The target is the tRNA threonylcarbamoyladenosine biosynthesis protein TsaE from Candidatus Falkowbacteria, or possibly one domain of it.

Target sequence: MKIVTNSEQETLDFARKFVLELKGGEVFLLEGNLGAGKSVFVRGVAMGLGVKKNITSPTFVIMKVYDVAKHDKIKKLVHIDAYRVEADDLFQIGLEEYLNDPETVVFIEWGEKVAKDLKKYKFKTIKIEHQDNLREINIQ

Starting minibinder: KKSIYDRMNEEEWKKAIKEFALDVVDYLGLPEKYAEKLAKNKEFYDFMKKQILLFGKEKGLFTSKIVKELLEETKDEVKDFIEKVKKQ

Backbone model:
């Protein structure tokens, strides 16, 4: 799936609607340069799931677990920033319990860094590229 | 022993303290506008940078659980900072 957005608001709106595709247990590896819109995409998903807390880009908090209010199966949204850590670090802090858990959806920013370590789990890739004045979002 | 927090630059610390300030206002049930005022308060900035470094050294990587522990450990000091910024 490929889509182009022309603003941060369009990316939020797309991600909010993308929640309709979620069934639970999905793991998404977000790829893209700093400022490409990875956290904006996760914020849109969180809004669509009815997450009540403010969604911020993870900086020093590596793994954030949010309660989901608006989905019949998904109860947890997990937001991870892998920029400064390795896969072993993430497993040490409890990542495995959320991977492919049917009541959880996981989003990993800089997820290409840990893709090889997640081979035995099902995951999809979301690539966000800033081209000119646009964002190109590819979901595979 | 070094942690990933010891390697953060000034811009990363500004973002981290703003992120934590948002956690503070959420934890205390306060309007989000106070997070910006709190993050710009030098005493709060210096205090919380020190606490994040100490917790990172002791506890390792921060998760939502560790953030909650830090908030509980520092809540009296944080409430004092909140009162200062409300008067601004």

Every structure and every effect on binding described here is a computed prediction, not a measurement.

The first trial makes Y5L/F20L/S64W in the starting design, our reference. Binder Y5 and F20 touch target F60, Y5 also hydrogen-bonding to its backbone, while binder S64 bonds to the backbones of target M63 and V65. Is this variant predicted to improve on the reference? No, it is a step backward. L5 loses the hydrogen bond, L20 loses contact, and W64 reaches target K53 and K64 but gives up V65. Binder E19 also lets go of target F60. Lost hydrogen bonds are a plausible cause, though no single change can be blamed.

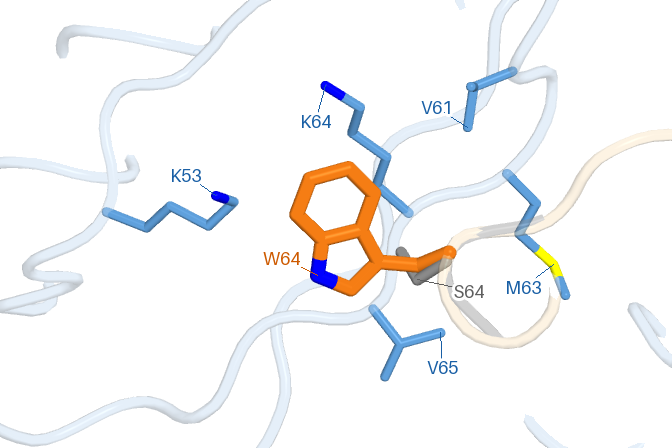
S64W beside target K53, M63, K64 and V65, with the old side chain gray, the new one orange and target residues blue. In every panel, a dashed line is a polar contact in that particular model; some don't hold up in repeat predictions, and the text doesn't count them.

Next comes F62M. This binder loop residue rests against target F60 and V61 and pairs backbones with target I62. Does the change improve or worsen predicted binding? It worsens it. Methionine keeps the same partners, so the contacts offer no explanation; perhaps a rigid ring fills the space better than a flexible chain.

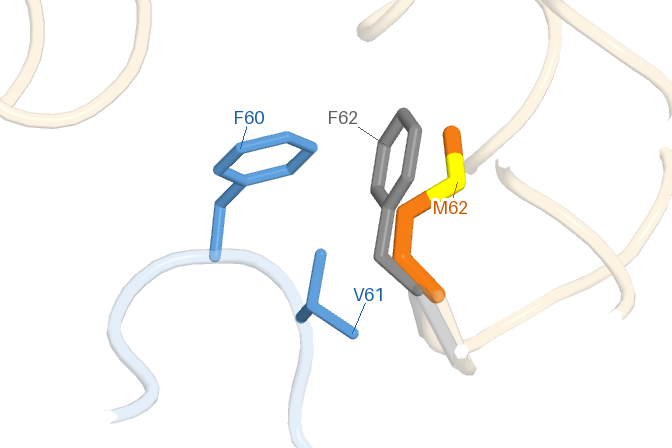
F62M with target F60 and V61.

Now take A16V/V67I. Binder A16, in helix 1, touches target F60, and binder V67, in helix 4, touches target F60 and V61. Do the predictions favour or disfavour this pair? They strongly disfavour it, and the binder can no longer be placed reliably. Both changes add bulk around the same target ring, which suggests crowding.

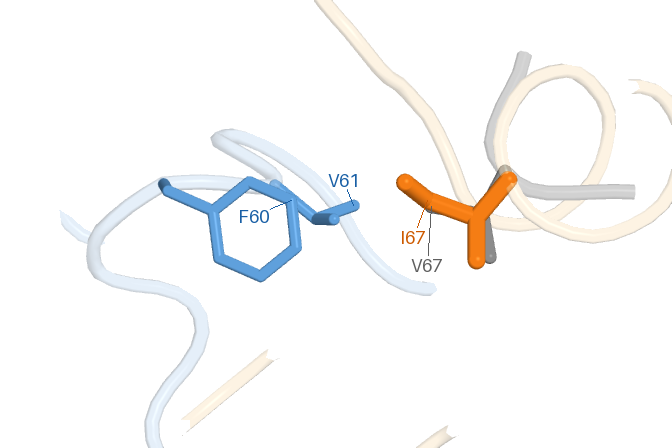
V67I with target F60 and V61.

In E12L/F20P/E32D, binder E12 starts with a salt bridge to target R84, F20 lies against target F60, and E32, in helix 2, grazes target N54. Is this expected to help or hurt? It hurts badly, leaving no trustworthy complex. Leucine cannot form the salt bridge, and proline tends to break a helix; either could be responsible.

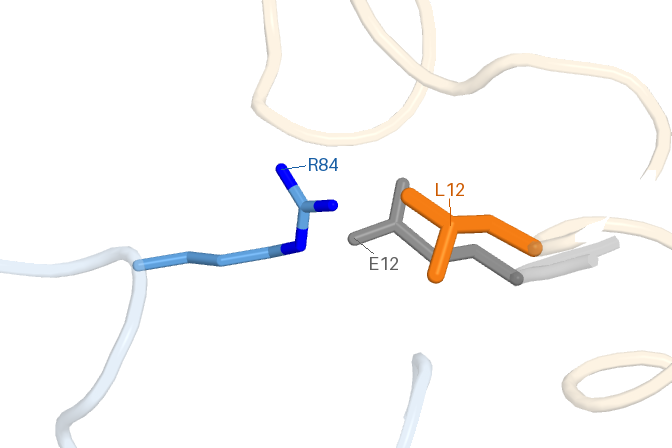
E12L near target R84, with the variant overlaid on the earlier design's pose.

Consider R7Y/E12I/L61F. Binder R7 brushes target R84, E12 pairs with that arginine, and binder L61 nestles among target I62, V85, D89 and I93. Should we expect an improvement on the reference? No, a large step backward, with the binder's position uncertain. The acid at position 12 is gone again, and phenylalanine may be too big for the mostly hydrophobic hollow that holds the leucine.

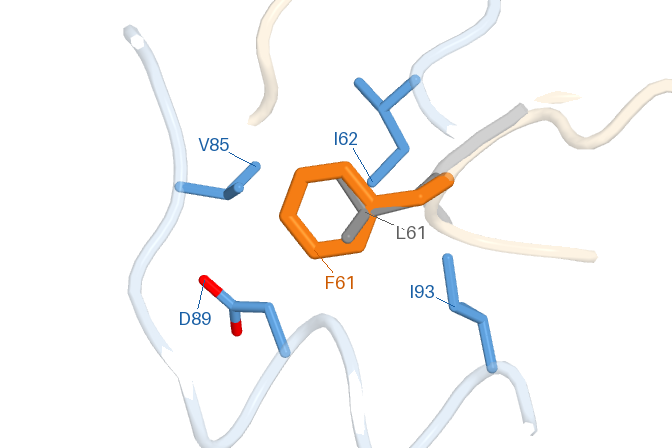
L61F among target I62, V85, D89 and I93.

A16V/F20W alters neighbouring turns of binder helix 1, both touching target F60. Does modelled binding get better or worse? Much worse, and no dependable arrangement emerges. As with A16V/V67I, larger side chains may take up room that the target's ring needs.

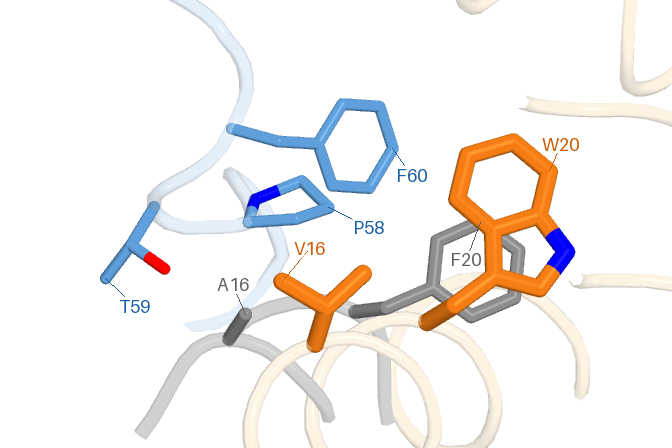
A16V/F20W beside target P58, T59 and F60.

I52L changes a residue in binder helix 3 that also meets target F60. Is binding predicted to be favoured or disfavoured? Disfavoured, and the docking becomes uncertain. Leucine and isoleucine are the same size but branch at different carbons, so shape appears to matter here as well as hydrophobicity.

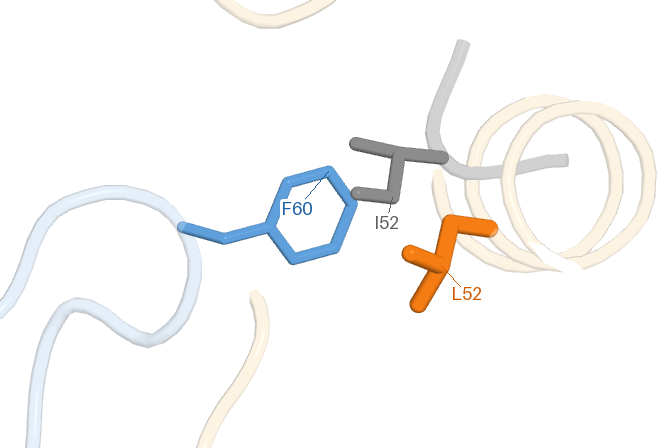
I52L with target F60.

The trial E12D/K15E/A16V stays within binder helix 1, where E12 pairs with target R84, K15 skims target T59 and A16 touches target F60. Will the prediction be helped or hurt? Hurt severely, with no credible placement. Aspartate may be too short to reach the arginine. A16V has also appeared in several large losses, which makes it a suspect, although it is never tested alone.

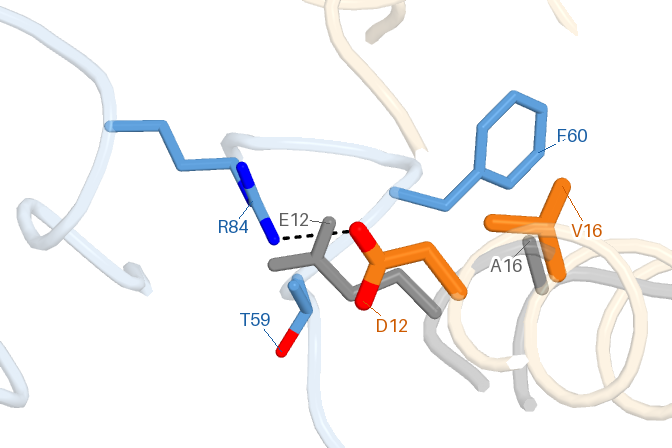
A16V and E12D with target T59, F60 and R84.

Turn to R7W/E19T. Binder R7 only grazes target R84, whereas E19 hydrogen-bonds to target T59 and the backbone of F60, touches that ring and forms a salt bridge with target K64. Is the variant predicted to beat the reference? No, it falls behind. W7 makes no lasting contact and T19 touches only target T56. Binder E32 gains a hydrogen bond to target N54, but that probably cannot replace the glutamate's network.

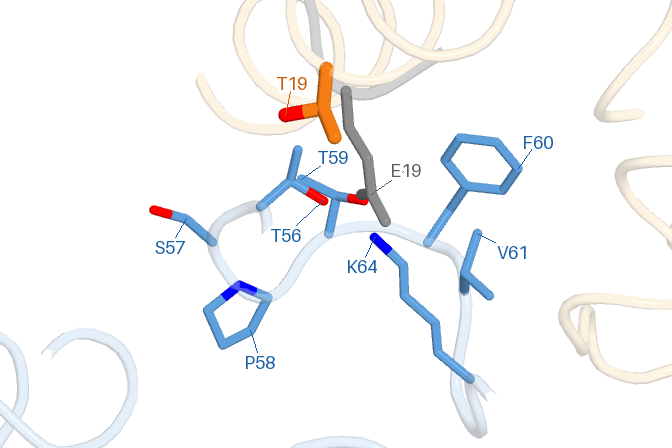
E19T beside target T56 through V61 and K64.

K15R/E19M replaces the same binder glutamate, along with the lysine that skims target T59. Does it improve or worsen predicted binding? Neither; it looks neutral, and the reference stays. R15 leans on target T59, and M19 on target S57 and T59. Binder D23 takes over the salt bridge to target K64, and binder M8 meets target R84. These gains may offset the loss of the glutamate's bonds.

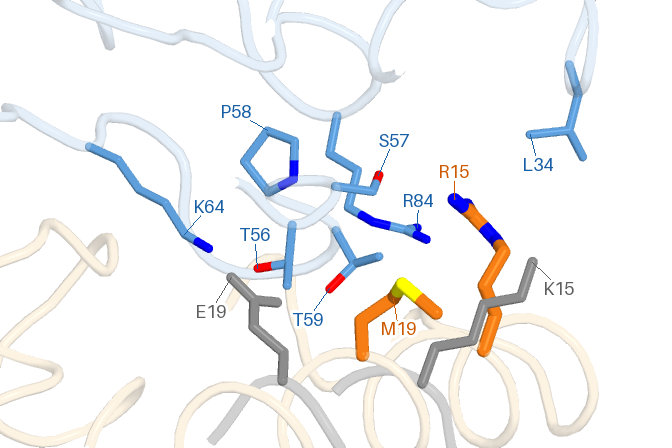
E19M and K15R with target T56 through T59, K64 and R84.

What about S64T? Binder S64, at the start of helix 4, hydrogen-bonds to the backbones of target M63 and V65. Do the predictions favour the change or disfavour it? They favour it, and this variant becomes the reference. Threonine keeps those bonds, and binder D26 gains a salt bridge to target K53. The added methyl group may steady the local geometry while preserving the hydroxyl.

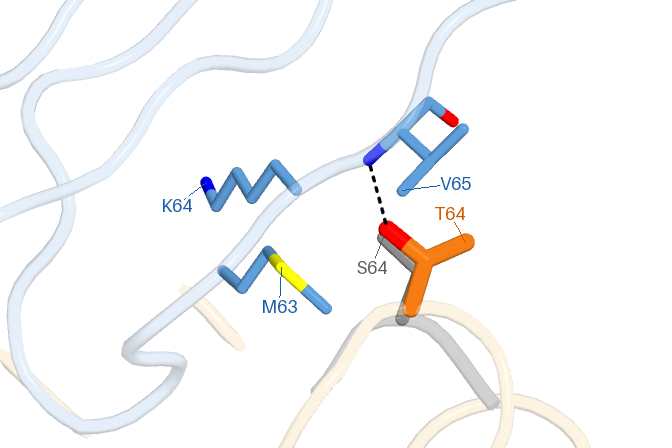
S64T with target M63, K64 and V65.

E19K/T63D replaces the binder glutamate that links target T59, F60 and K64, and a binder loop threonine lying against target M63 and I93. Is it predicted to help or hurt? It hurts greatly, and the complex becomes unreliable. Lysine would face a like charge in target K64, and aspartate would bring a charge to a hydrophobic patch, so both are plausible culprits.

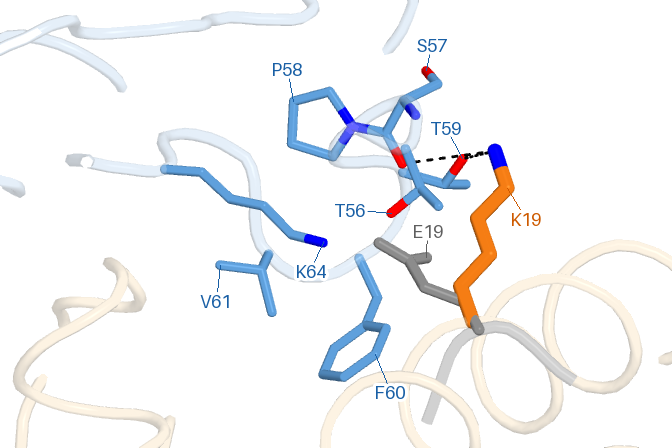
E19K beside target T56 through V61 and K64.

I52K returns to the binder isoleucine that touches target F60. Is this a predicted improvement on the reference? No, a setback. The lysine has no consistent partner and the binder shifts: E12 and K15 now meet target F60, Y5 leaves the ring, and E19 loses its salt bridge to target K64. Together with I52L, this suggests that the isoleucine helps seat the binder around that ring.

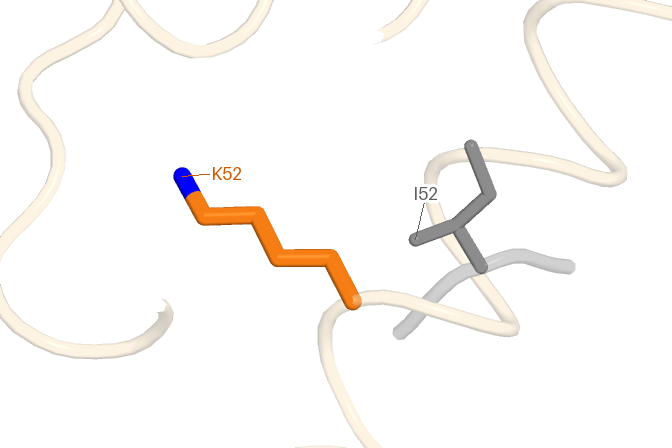
I52K, with the old binder overlaid on the new pose and no target residue near enough to draw.

D6E/F55W/K68E changes the binder's opening loop, helix 3 and helix 4, at residues with no persistent target contact. Does computed binding improve or worsen? It improves, and all three changes pass into the reference. The new residues make no persistent contact either, so the interface does not explain the gain. Better internal packing or a more negative charge near the target's lysines is possible, but unproven.

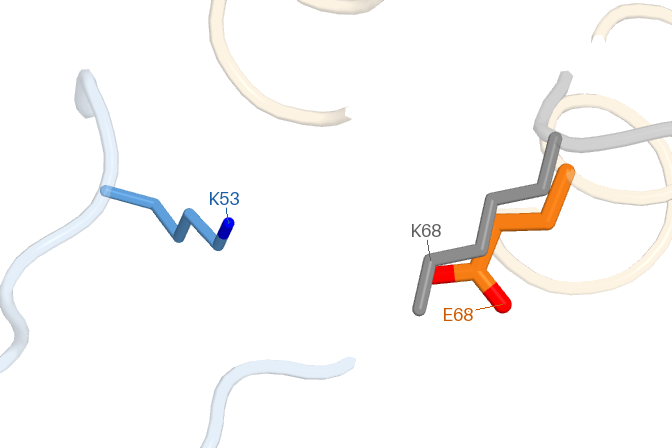
K68E with target K53.

L61Y/F62D/T63S rewrites the binder loop before helix 4. L61 sits among target I62, V85, D89 and I93; F62 touches target V61 and pairs backbones with target I62; T63 meets target M63 and I93. Is binding expected to be favoured or disfavoured? Heavily disfavoured. The binder moves, leaving Y61 just brushing target I93, D62 against target M63, and S63 by target V61 and M63. The backbone pairing with target I62 disappears, and binder Y5 and A16 leave target F60. New salt bridges to target D88 and D89 seem a poor exchange for the loop's hydrophobic fit.

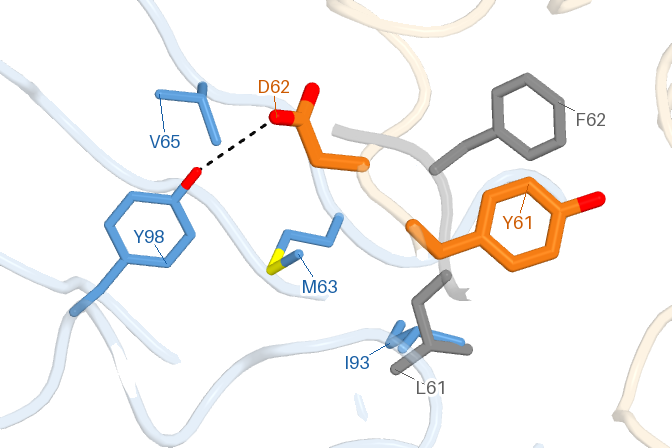
F62D and L61Y with target M63, V65, I93 and Y98, the old binder overlaid on the new pose.

Now try E19D/L61I. In the present reference, binder E19 bonds to the backbones of target F60 and V61 and pairs with target K64, while binder L61 fills its usual hollow. Do the changes help or hurt in the prediction? They hurt. D19 touches only target T56, and I61 loses target V85. Aspartate keeps the charge but probably lacks the reach.

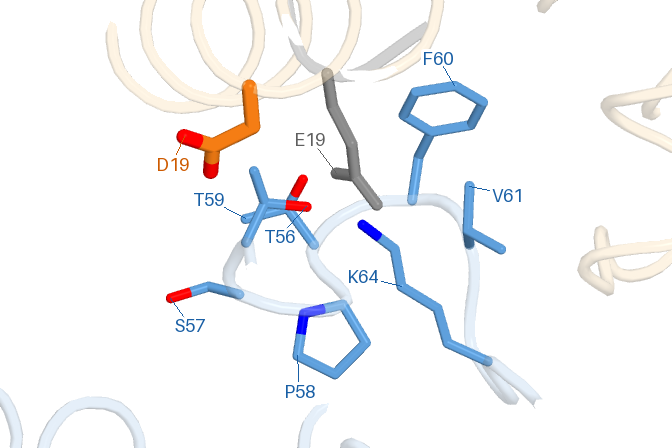
E19D beside target T56 through V61 and K64.

E19K/E32P/T63V involves that binder glutamate again, plus E32, which touches target N54, and T63, which touches target M63 and I93. Is the variant predicted to do better than the reference? No, far worse. V63 keeps its partners, P32 scarcely reaches target N54, and K19 lies against target S57 and T59, without the former bonds. Both E19K trials lose heavily, pointing to the reversed charge, though neither isolates it.

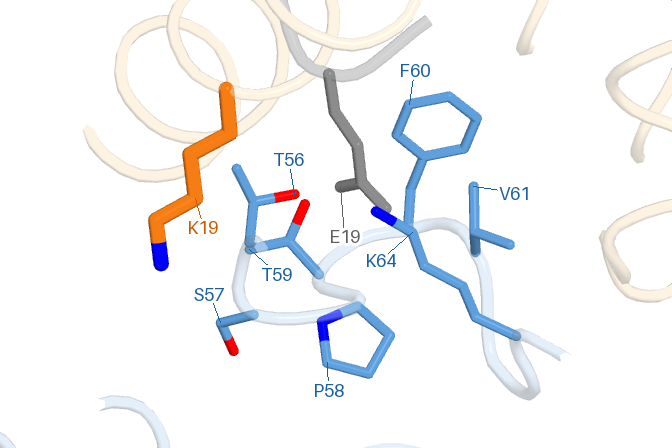
E19K with target T56 through V61 and K64.

In K15M/D26Q, both changes fall in binder helix 1. K15 now lies against target F60, while D26 touches target K53 and hydrogen-bonds to the side chain and backbone of target N54. Does predicted binding improve or worsen? It improves, giving a new reference. M15 stays against target F60, and Q26 keeps target K53 and the backbone bond to N54. Binder E19 now reaches target P58, and binder D23 bonds to target T56. The helix may sit better as a whole, but the credit cannot be divided.

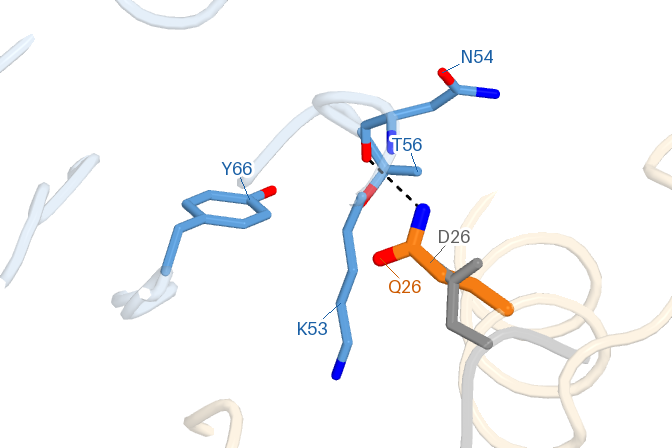
D26Q with target K53, N54, T56 and Y66.

M15K/L61I restores the binder's lysine where methionine touches target F60, and alters the binder leucine among target I62, V85, D89 and I93. Do the predictions favour or disfavour it? Neither, it seems, so the reference stands. Both residues keep their partners, and binder I4 gains contact with target I62 and V85. Unless the effects cancel, this hints that D26Q drove the previous gain and that E19D caused the loss in E19D/L61I.

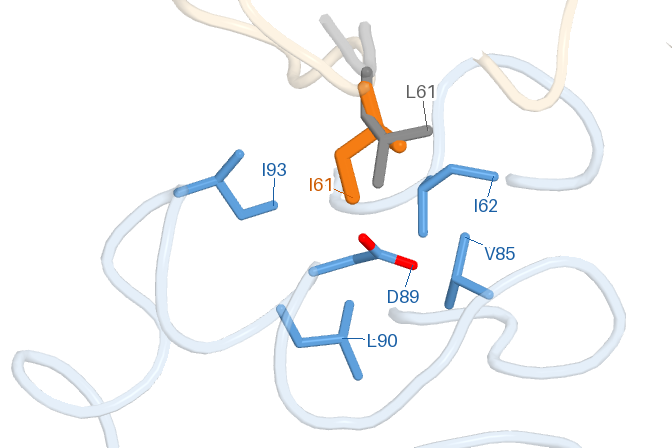
L61I among target I62, V85, D89, L90 and I93.

The best design is therefore the start with D6E/K15M/D26Q/F55W/S64T/K68E. It is predicted to bind far better than the starting design, with a confidently modelled interface.

Final sequence: KKSIYERMNEEEWKMAIKEFALDVVQYLGLPEKYAEKLAKNKEFYDFMKKQILLWGKEKGLFTTKIVEELLEETKDEVKDFIEKVKKQ

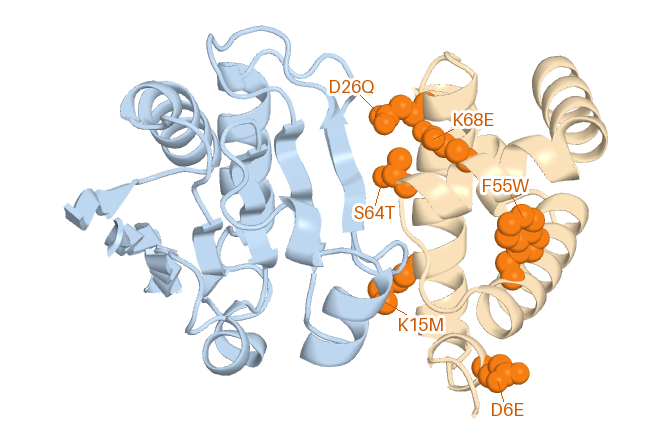
The final complex, with the target pale blue, the binder pale orange and side chains that differ from the start as orange spheres.

What does this target want from a binder? The predictions favour a close fit around target F60, lined by binder Y5, M8, E12, M15, A16, E19 and F20. Keep the aromatic rings and the small alanine. Keep isoleucine at binder position 52 too, although it is not a direct contact in the final model.

They also favour a binder loop that follows the target's backbone: leucine or isoleucine at 61 for the hollow by target I62, V85 and I93, phenylalanine at 62 against target V61, an uncharged residue such as threonine at 63, and threonine at 64 bonding to target M63 and V65.

For polar contacts, the predictions favour glutamate at binder position 12 for target R84, and at 19 for target K64 and the backbone of T59 through V61. Methionine at 19 is tolerated in one combination, where binder D23 supplies the salt bridge. Binder D23, Q26 and E32 extend the interface across target K53, N54 and T56.

The changes to avoid, judging mostly from trials that combine several, are extra bulk at binder positions 16 and 20, proline within helix 1, loss of the glutamate at 12, a short or positive side chain at 19, an aromatic ring at 61 and acids at 62 or 63.